Scientist: An arginine stands out in a loop of our target, amid a patch rich in positive charge. The target is a DUF4365 domain-containing protein from Kibdelosporangium philippinense, and the design is an 82-residue minibinder.

Target sequence: MKKQRYRGEGVVSPVGEAELNHQGRYGESYFHALATAAGAVATARKGGDDIEGTDFYVSLPREVRGVRYPKIEVQVKTASAPHLSADGSVWKFRGLDEVQFNDLAGEYQLPHFLVMIAVPSDHGDYACVTDKALELRHVGYWLSLATHQRIVDPSRKRKVTVDIPVDNRLTVESLLSMFDLDSGDVSMPAAQLHSGGTL

Starting binder: SIDFVKEFMSRDIKTPEDFDELLEDLKEFLEEVEENGEKLDNTDDEFDAFFIFLDDHVEDFDLDDDIEREVDRLVDRIMSLR

This is the structural model for those sequences.
């Protein structure tokens, strides 16, 4: 009658879920540290209103192109074994369900970005303290979905594969560029130490 | 090589039991590929279409979270064999 071999054999491991929660929290801390290093203020989005579900509200406490305190919204995801496309030009990231994809897709008053942090599979390797630095491993990548169309009747049970260019490395400089900053086009006077002049 | 995407996507999946059989056959296929040290040579578009196909059946049959996660694990396993 109800003999479902796959269902009885496909048991979800409770340990795997706890480690995924740890991985996600690490990725958010990684992003927060990088945003702080860039001079931005990343505020975790909390509260009972989850209609637009990005993880961070990120602001720059300065003026850019006549706009004071420009802001963006960022969704942070992690991948412990991200997969390249056949030609190696993009990461084939499948960590968004259709609802999450729609929360990033299309144009918004505040720009929305996806950040994928590639992390070690072993959480014991996340951080290393040396004589000179705290190393947080490994590399983040960013993607704008502003040009993507939203999916009709989105489902939390369906995933969307997005192509994240390998060249879209998350750095201090690329994070600042998310606020539509051009190299050398900065209205901030004394703090113009950003990527535009010294890369 | 045999185009497993076309073979599995051509199946007549009408019930959750049909889908369970597909997933079991897929696991057996992947086990064979891994044991032989082989790679899957499908295109990115073929893989994407296959993953959509799997997800559509999870949605259509309203399958539980356990099966959804098993599909996600199978997708990761496929991607590691590229």
């Amino acid at each position: 009658m109800k003999k479902q071999r796959y269902r009885g054999e496909g048991v979800v491991s409770p340990v795997g879920e706890a480690e995924l929660n740890h991985q996600g929290r690490y990725g958010e801390s990684y992003f927060h540290a990088l945003a702080t290093a860039a001079g931005a203020v990343a505020t975790a989005r909390k509260g009972g209103d989850d209609i637009e579900g990005t993880d961070f509200y990120v602001s720059l406490p300065r003026e850019v192109r006549g706009v004071r305190y420009p802001k963006i919204e960022v969704q942070v995801k992690t991948a412990s074994a991200p997969h390249l496309s056949a030609d190696g030009s993009v990461w084939k990231f499948r960590g968004l369900d259709e609802v999450q994809f729609n929360d990033l897709a299309g144009e918004y008053q505040l720009p929305h970005f996806l950040v994928m942090i590639a992390v070690p599979s072993d959480h014991g390797d996340y951080a290393c303290v040396t004589d000179k630095a705290l190393e947080l491993r490994h590399v983040g990548y960013w993607l704008s979905l502003a040009t993507h169309q939203r999916i009709v009747d989105p489902s939390r049970k369906r995933k969307v594969t997005v192509d994240i260019p390998v060249d879209n490395r998350l750095t201090v400089e690329s994070l600042l560029s998310m606020f539509d900053l051009d190299s050398g086009d900065v209205s901030m006077p004394a703090a113009q130490l950003h990527s535009g002049g010294t890369l | 090589s045999i185009d497993f995407v076309k073979e599995f996507m051509s199946r007549d999946i009408k019930t959750p039991e049909d889908f369970d059989e597909l997933l079991e056959d897929l696991k057996e296929f992947l086990e064979e590929v891994e044991e032989n040290g082989e790679k899957l040579d499908n295109t990115d578009d073929e893989f994407d279409a296959f993953f959509i196909f799997l997800d559509d059946h999870v949605e259509d049959f309203d399958l539980d979270d356990d099966i959804e996660r098993e599909v996600d694990r199978l997708v990761d396993r496929i991607m590691s064999l590229r």

How does the binder meet that arginine?

Colleague: Every structure and binding outcome here is computed, with nothing measured. The arginine is target R94, which forms salt bridges with binder D55 and D72 and lies against binder F51 and V75. The binder faces the site mainly with helices 3 and 4.

Scientist: The starting design is our incumbent, the one to beat. What happens with the swaps D44N and E70D?

Colleague: D44, in a binder loop, rests on target S85 and hydrogen-bonds to the backbone of A86, while E70 in helix 4 grazes target Y6. Predicted binding is greatly reduced, and the mutant has no reliable placement. Asparagine may be a poorer partner for that backbone, but the swaps cannot be judged separately.

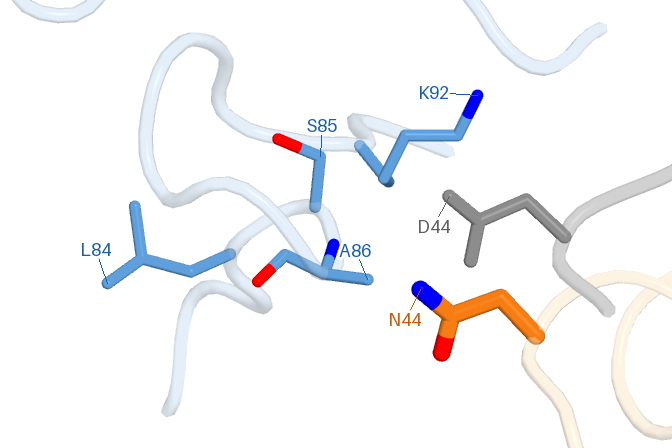
D44N is shown with target L84, S85, A86 and K92, with the old side chain gray, the new one orange and target residues blue. Throughout, dashed lines are the polar contacts of just the one model drawn; some don't hold up in repeat predictions, and the text doesn't count them.

Scientist: And D65G?

Colleague: D65, in helix 4, makes no lasting target contact. The mutant underperforms badly in silico, with no trustworthy bound arrangement. Contacts don't explain this, though flexible glycine may destabilize the helix.

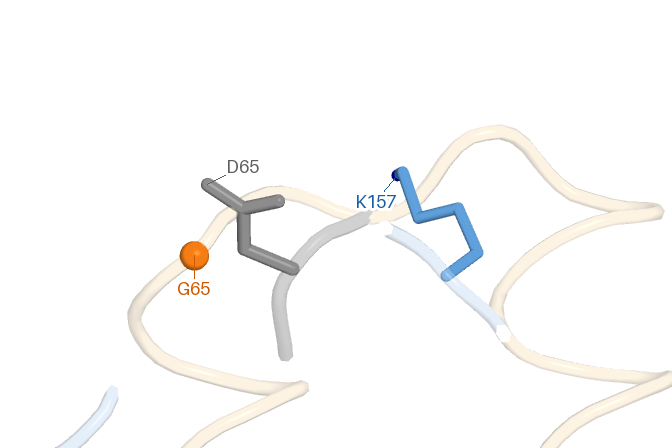
D65G is shown with target K157.

Scientist: What does N42D do?

Colleague: N42 is a loop residue with no regular partner on the target. Predicted binding is essentially unchanged, so the incumbent stays. The binder shifts, but D42 finds no partner either, which may be why the added charge brings nothing.

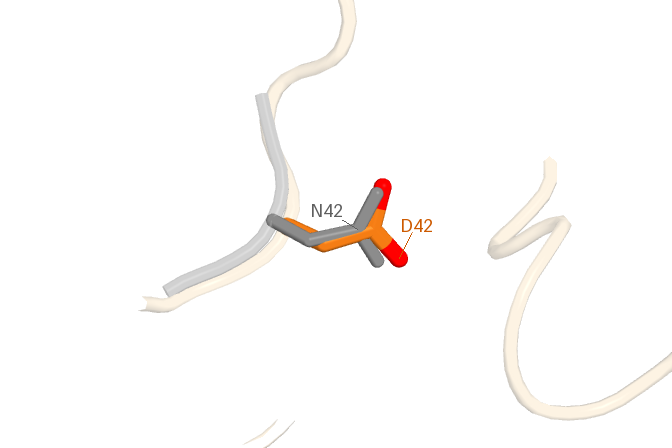
N42D is shown with no target residue close enough to draw.

Scientist: How about D55L, in helix 3?

Colleague: Besides pairing with target R94, D55 leans on R158 and hydrogen-bonds to the backbone of K159. The swap is predicted to weaken binding severely, and no convincing pose emerges. Leucine offers neither a charge nor a side-chain hydrogen bond, so it probably suits this polar spot poorly.

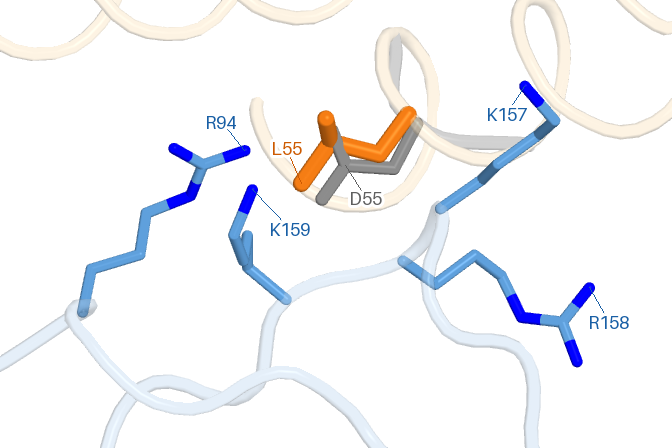
D55L is laid onto the earlier design's pose, beside target R94, K157, R158 and K159.

Scientist: What comes of E70G?

Colleague: E70 only brushes target Y6. The predicted effect is negative. G70 holds no steady contact, and with so little interaction to lose, the cost may lie in a less stable helix 4.

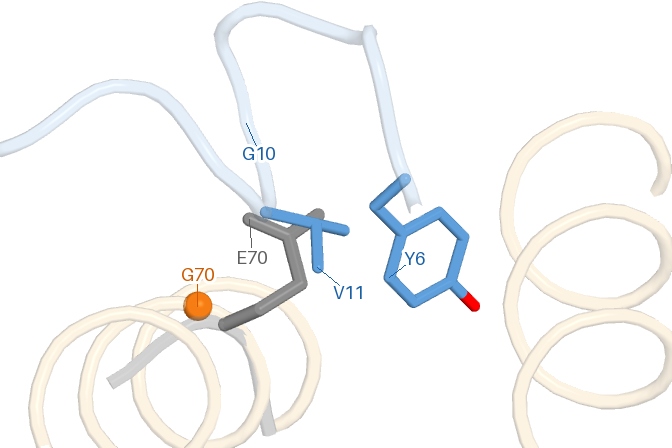
E70G appears with target Y6, G10 and V11.

Scientist: Suppose E59V and I67V come together?

Colleague: E59 in helix 3 hydrogen-bonds to target S155, and I67 in helix 4 rests against target Y6. The pair is expected to enhance affinity greatly, and this mutant becomes the incumbent. The binder repositions: V59 lies against target K157 and R158, V67 has no persistent contact, and binder D56 gains a salt bridge to R158. Lysine and arginine have hydrocarbon stems beneath their charged tips, so valine may cover the stems while aspartate meets a tip. Either swap could drive the gain.

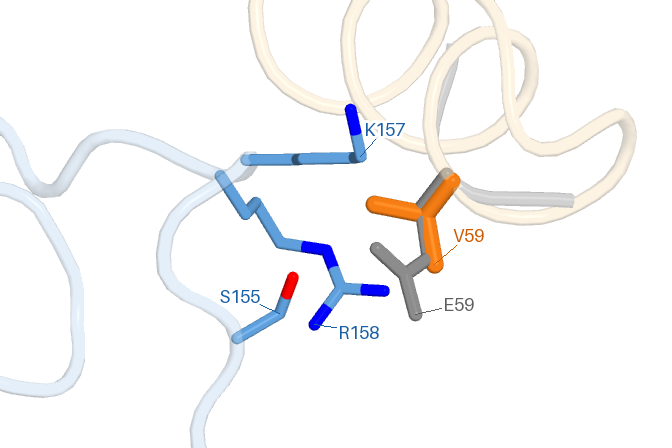
E59V is shown with target S155, K157 and R158, the old binder laid onto the new pose.

Scientist: On that background, what about D62E with E68Y?

Colleague: Loop residue D62 skims target K157, while E68 in helix 4 both lies against that lysine and forms a salt bridge with it. This mutant underperforms in silico. E62 has no stable contact, Y68 touches target K157 and K159, and binder F51 settles back against target R94. The added packing may not repay the lost salt bridge, although D62E could share the blame.

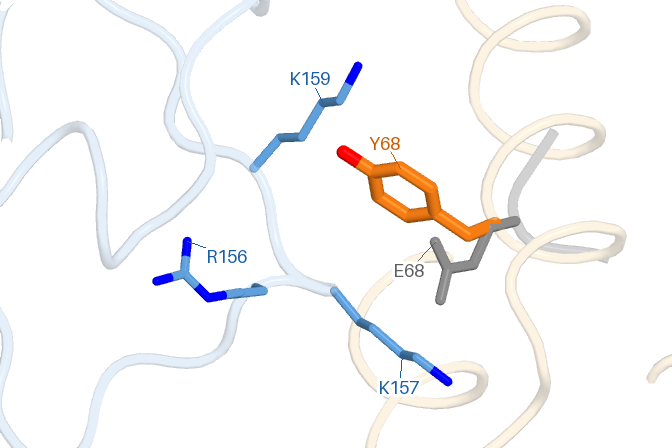
E68Y appears with target R156, K157 and K159.

Scientist: How do F51W and D76P fare?

Colleague: In the incumbent, F51 in helix 3 hardly reaches target R94, and D76 in helix 4 just grazes target H83. The predicted effect is strongly negative. W51 presses on R94 and P76 still grazes H83, but the binder moves. Its E68 loses the bridge to target K157, M79 leaves target K92, and R82 leaves target S85. Proline may distort helix 4, or the bulky tryptophan may push the binder aside.

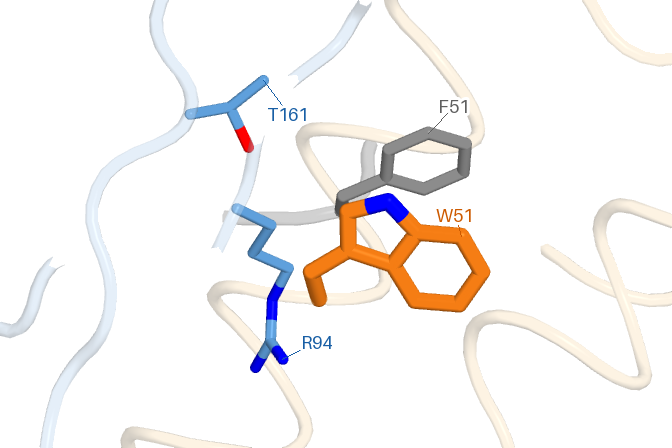
F51W is shown with target R94 and T161.

Scientist: And D76N by itself?

Colleague: This alters the same aspartate at the edge of target H83. The swap is expected to reduce affinity. N76 keeps that faint touch, and binder F51 gains contact with target R94. Since the shape scarcely changes, the negative charge may be useful near this basic site.

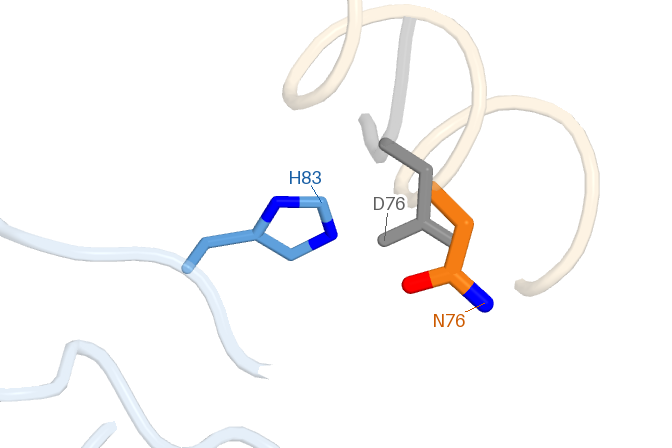
D76N is shown beside target H83.

Scientist: What does an aromatic ring do, with D55F?

Colleague: D55 still engages target R94, R158 and the K159 backbone. Predicted binding is sharply reduced, and the mutant cannot be placed with confidence. Phenylalanine thus fares like leucine, suggesting that a hydrophobic group cannot stand in for this small carboxylate.

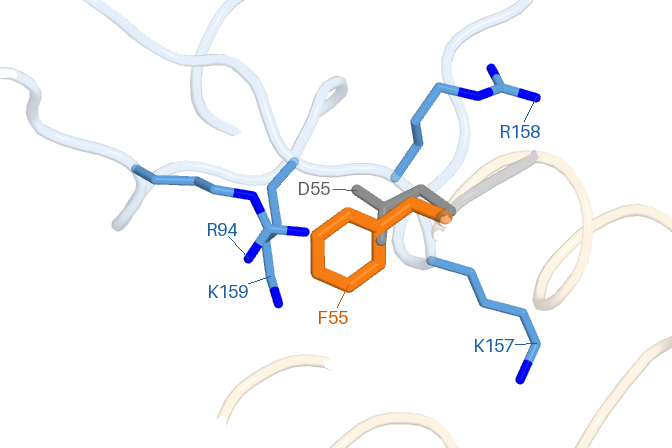
D55F is laid onto the earlier design's pose, beside target R94, K157, R158 and K159.

Scientist: What about E28K with E68I?

Colleague: E28 in helix 2 has no consistent target contact, and E68 has its packing and salt bridge with target K157. The mutant outperforms the incumbent in silico and replaces it. K28 remains unengaged, while I68 lies against K157 without the bridge. That charge pair is evidently dispensable here, so its loss may not be the whole story for the tyrosine mutant. Isoleucine may fit the lysine stem better, but E28K could also contribute.

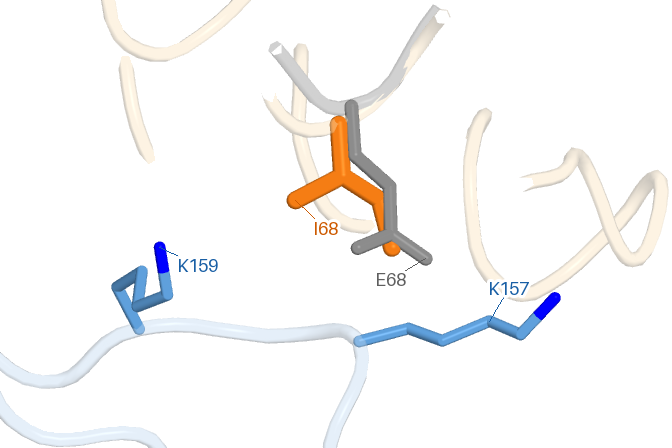
E68I appears with target K157 and K159.

Scientist: From there, what do I68V and V75I give?

Colleague: Both sit in helix 4, I68 against target K157 and V75 against target R94. Together the swaps are predicted to weaken binding greatly. The new residues keep the same partners, and binder F51 gains contact with R94, so the contacts leave the loss unexplained. One or both positions may be sensitive to side-chain size.

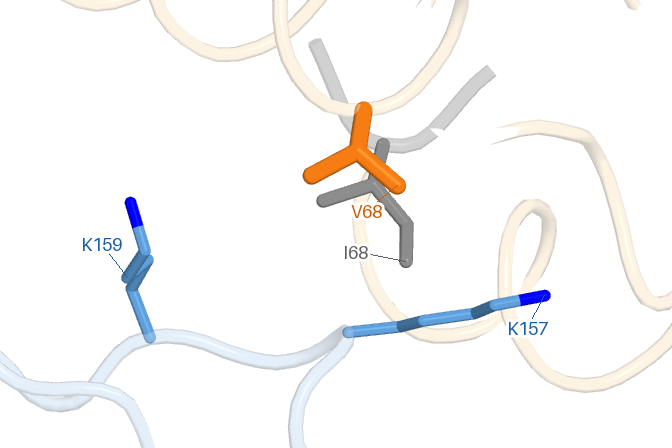
I68V is shown with target K157 and K159.

Scientist: And F47L?

Colleague: F47, in helix 3, has no sustained contact with the target. Predicted binding is improved, and the swap joins the incumbent. L47 has no such contact either, but binder R82 now rests on target A86. The benefit is presumably indirect, perhaps through adjusted packing within the binder.

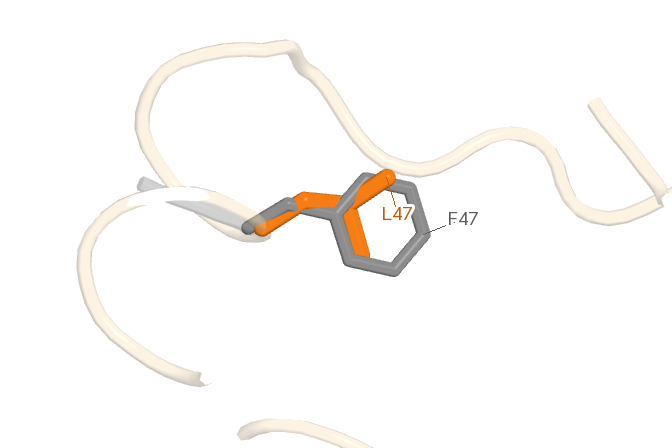
F47L is shown with no target residue near enough to draw.

Scientist: What follows from L23Y and M79K?

Colleague: L23 in helix 2 has no regular target partner, whereas M79 in helix 4 nestles against target H83 and K92. The pair is expected to reduce affinity drastically, and no dependable pose results. The new lysine may be repelled by K92, or tyrosine may disturb the binder's fold.

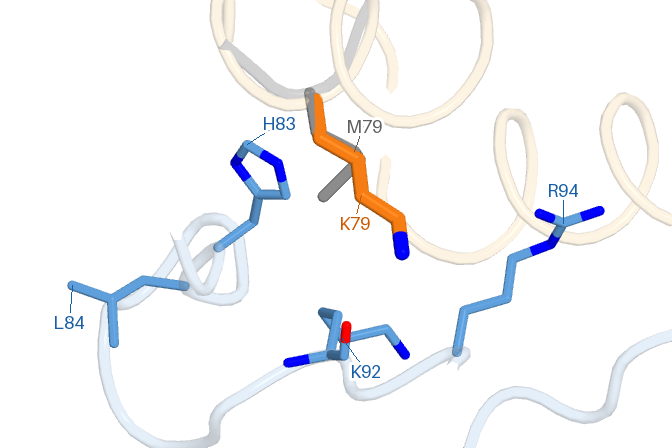
M79K is laid onto the earlier design's pose, beside target H83, L84, K92 and R94.

Scientist: How about L23K with D44M?

Colleague: L23 is unengaged as before, and D44 touches target S85 and A86, hydrogen-bonding to the latter's backbone. The mutant underperforms by a wide margin in silico. K23 finds no partner, the binder shifts, and M44 meets target K92. Binder F51 gains contact with target R94, but D48 loses its salt bridge to K92 and R82 leaves A86. Methionine may displace that bridge, though both mutants that alter L23 fare badly, so damage to the fold is also plausible.

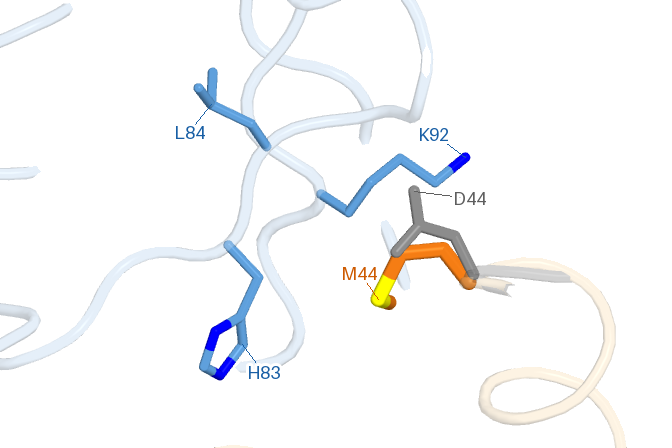
D44M is shown with target H83, L84 and K92, the old binder laid onto the new pose.

Scientist: Which design comes out best overall?

Colleague: The incumbent carrying E28K, F47L, E59V, I67V and E68I. It far outperforms the start in silico, and its interface is modelled with confidence.

Final binder: SIDFVKEFMSRDIKTPEDFDELLEDLKKFLEEVEENGEKLDNTDDELDAFFIFLDDHVVDFDLDDDVIREVDRLVDRIMSLR

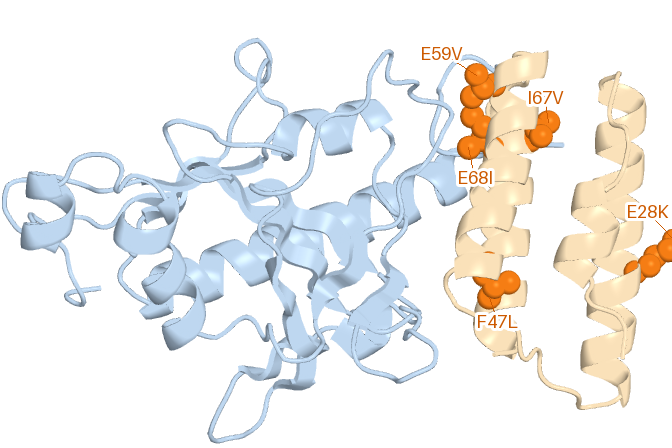
The whole final complex is shown with the target pale blue, the binder pale orange and side chains that differ from the start as orange spheres.

Scientist: So what does this target want from a binder?

Colleague: The predictions favor carboxylates facing its basic residues. Binder D55 has the clearest support, meeting target R94 and the K159 backbone. Binder D72 pairs with target R94 and K159, D48 with K92, D56 with R158, and D62 with K157. Aspartate also appears suited to binder positions 44 and 76, which in the final model hydrogen-bond to the target's A86 backbone and H83, respectively.

Among those charges, the predictions favor moderately sized nonpolar side chains: binder V58, V59 and I68 around target K157, V75 on target R94, and M79 against target H83 and K92. That preference rests on modelled contacts and paired swaps.

They disfavor hydrophobic replacements for D55, removing the charge of D76, and glycine in helix 4. Paired swaps also cast suspicion on proline in that helix, lysine at 79, resizing 68 or 75, and replacing L23 or D44. Extra packing between binder position 51 and target R94 is a poor guide, since it recurs in mutants predicted to bind more weakly.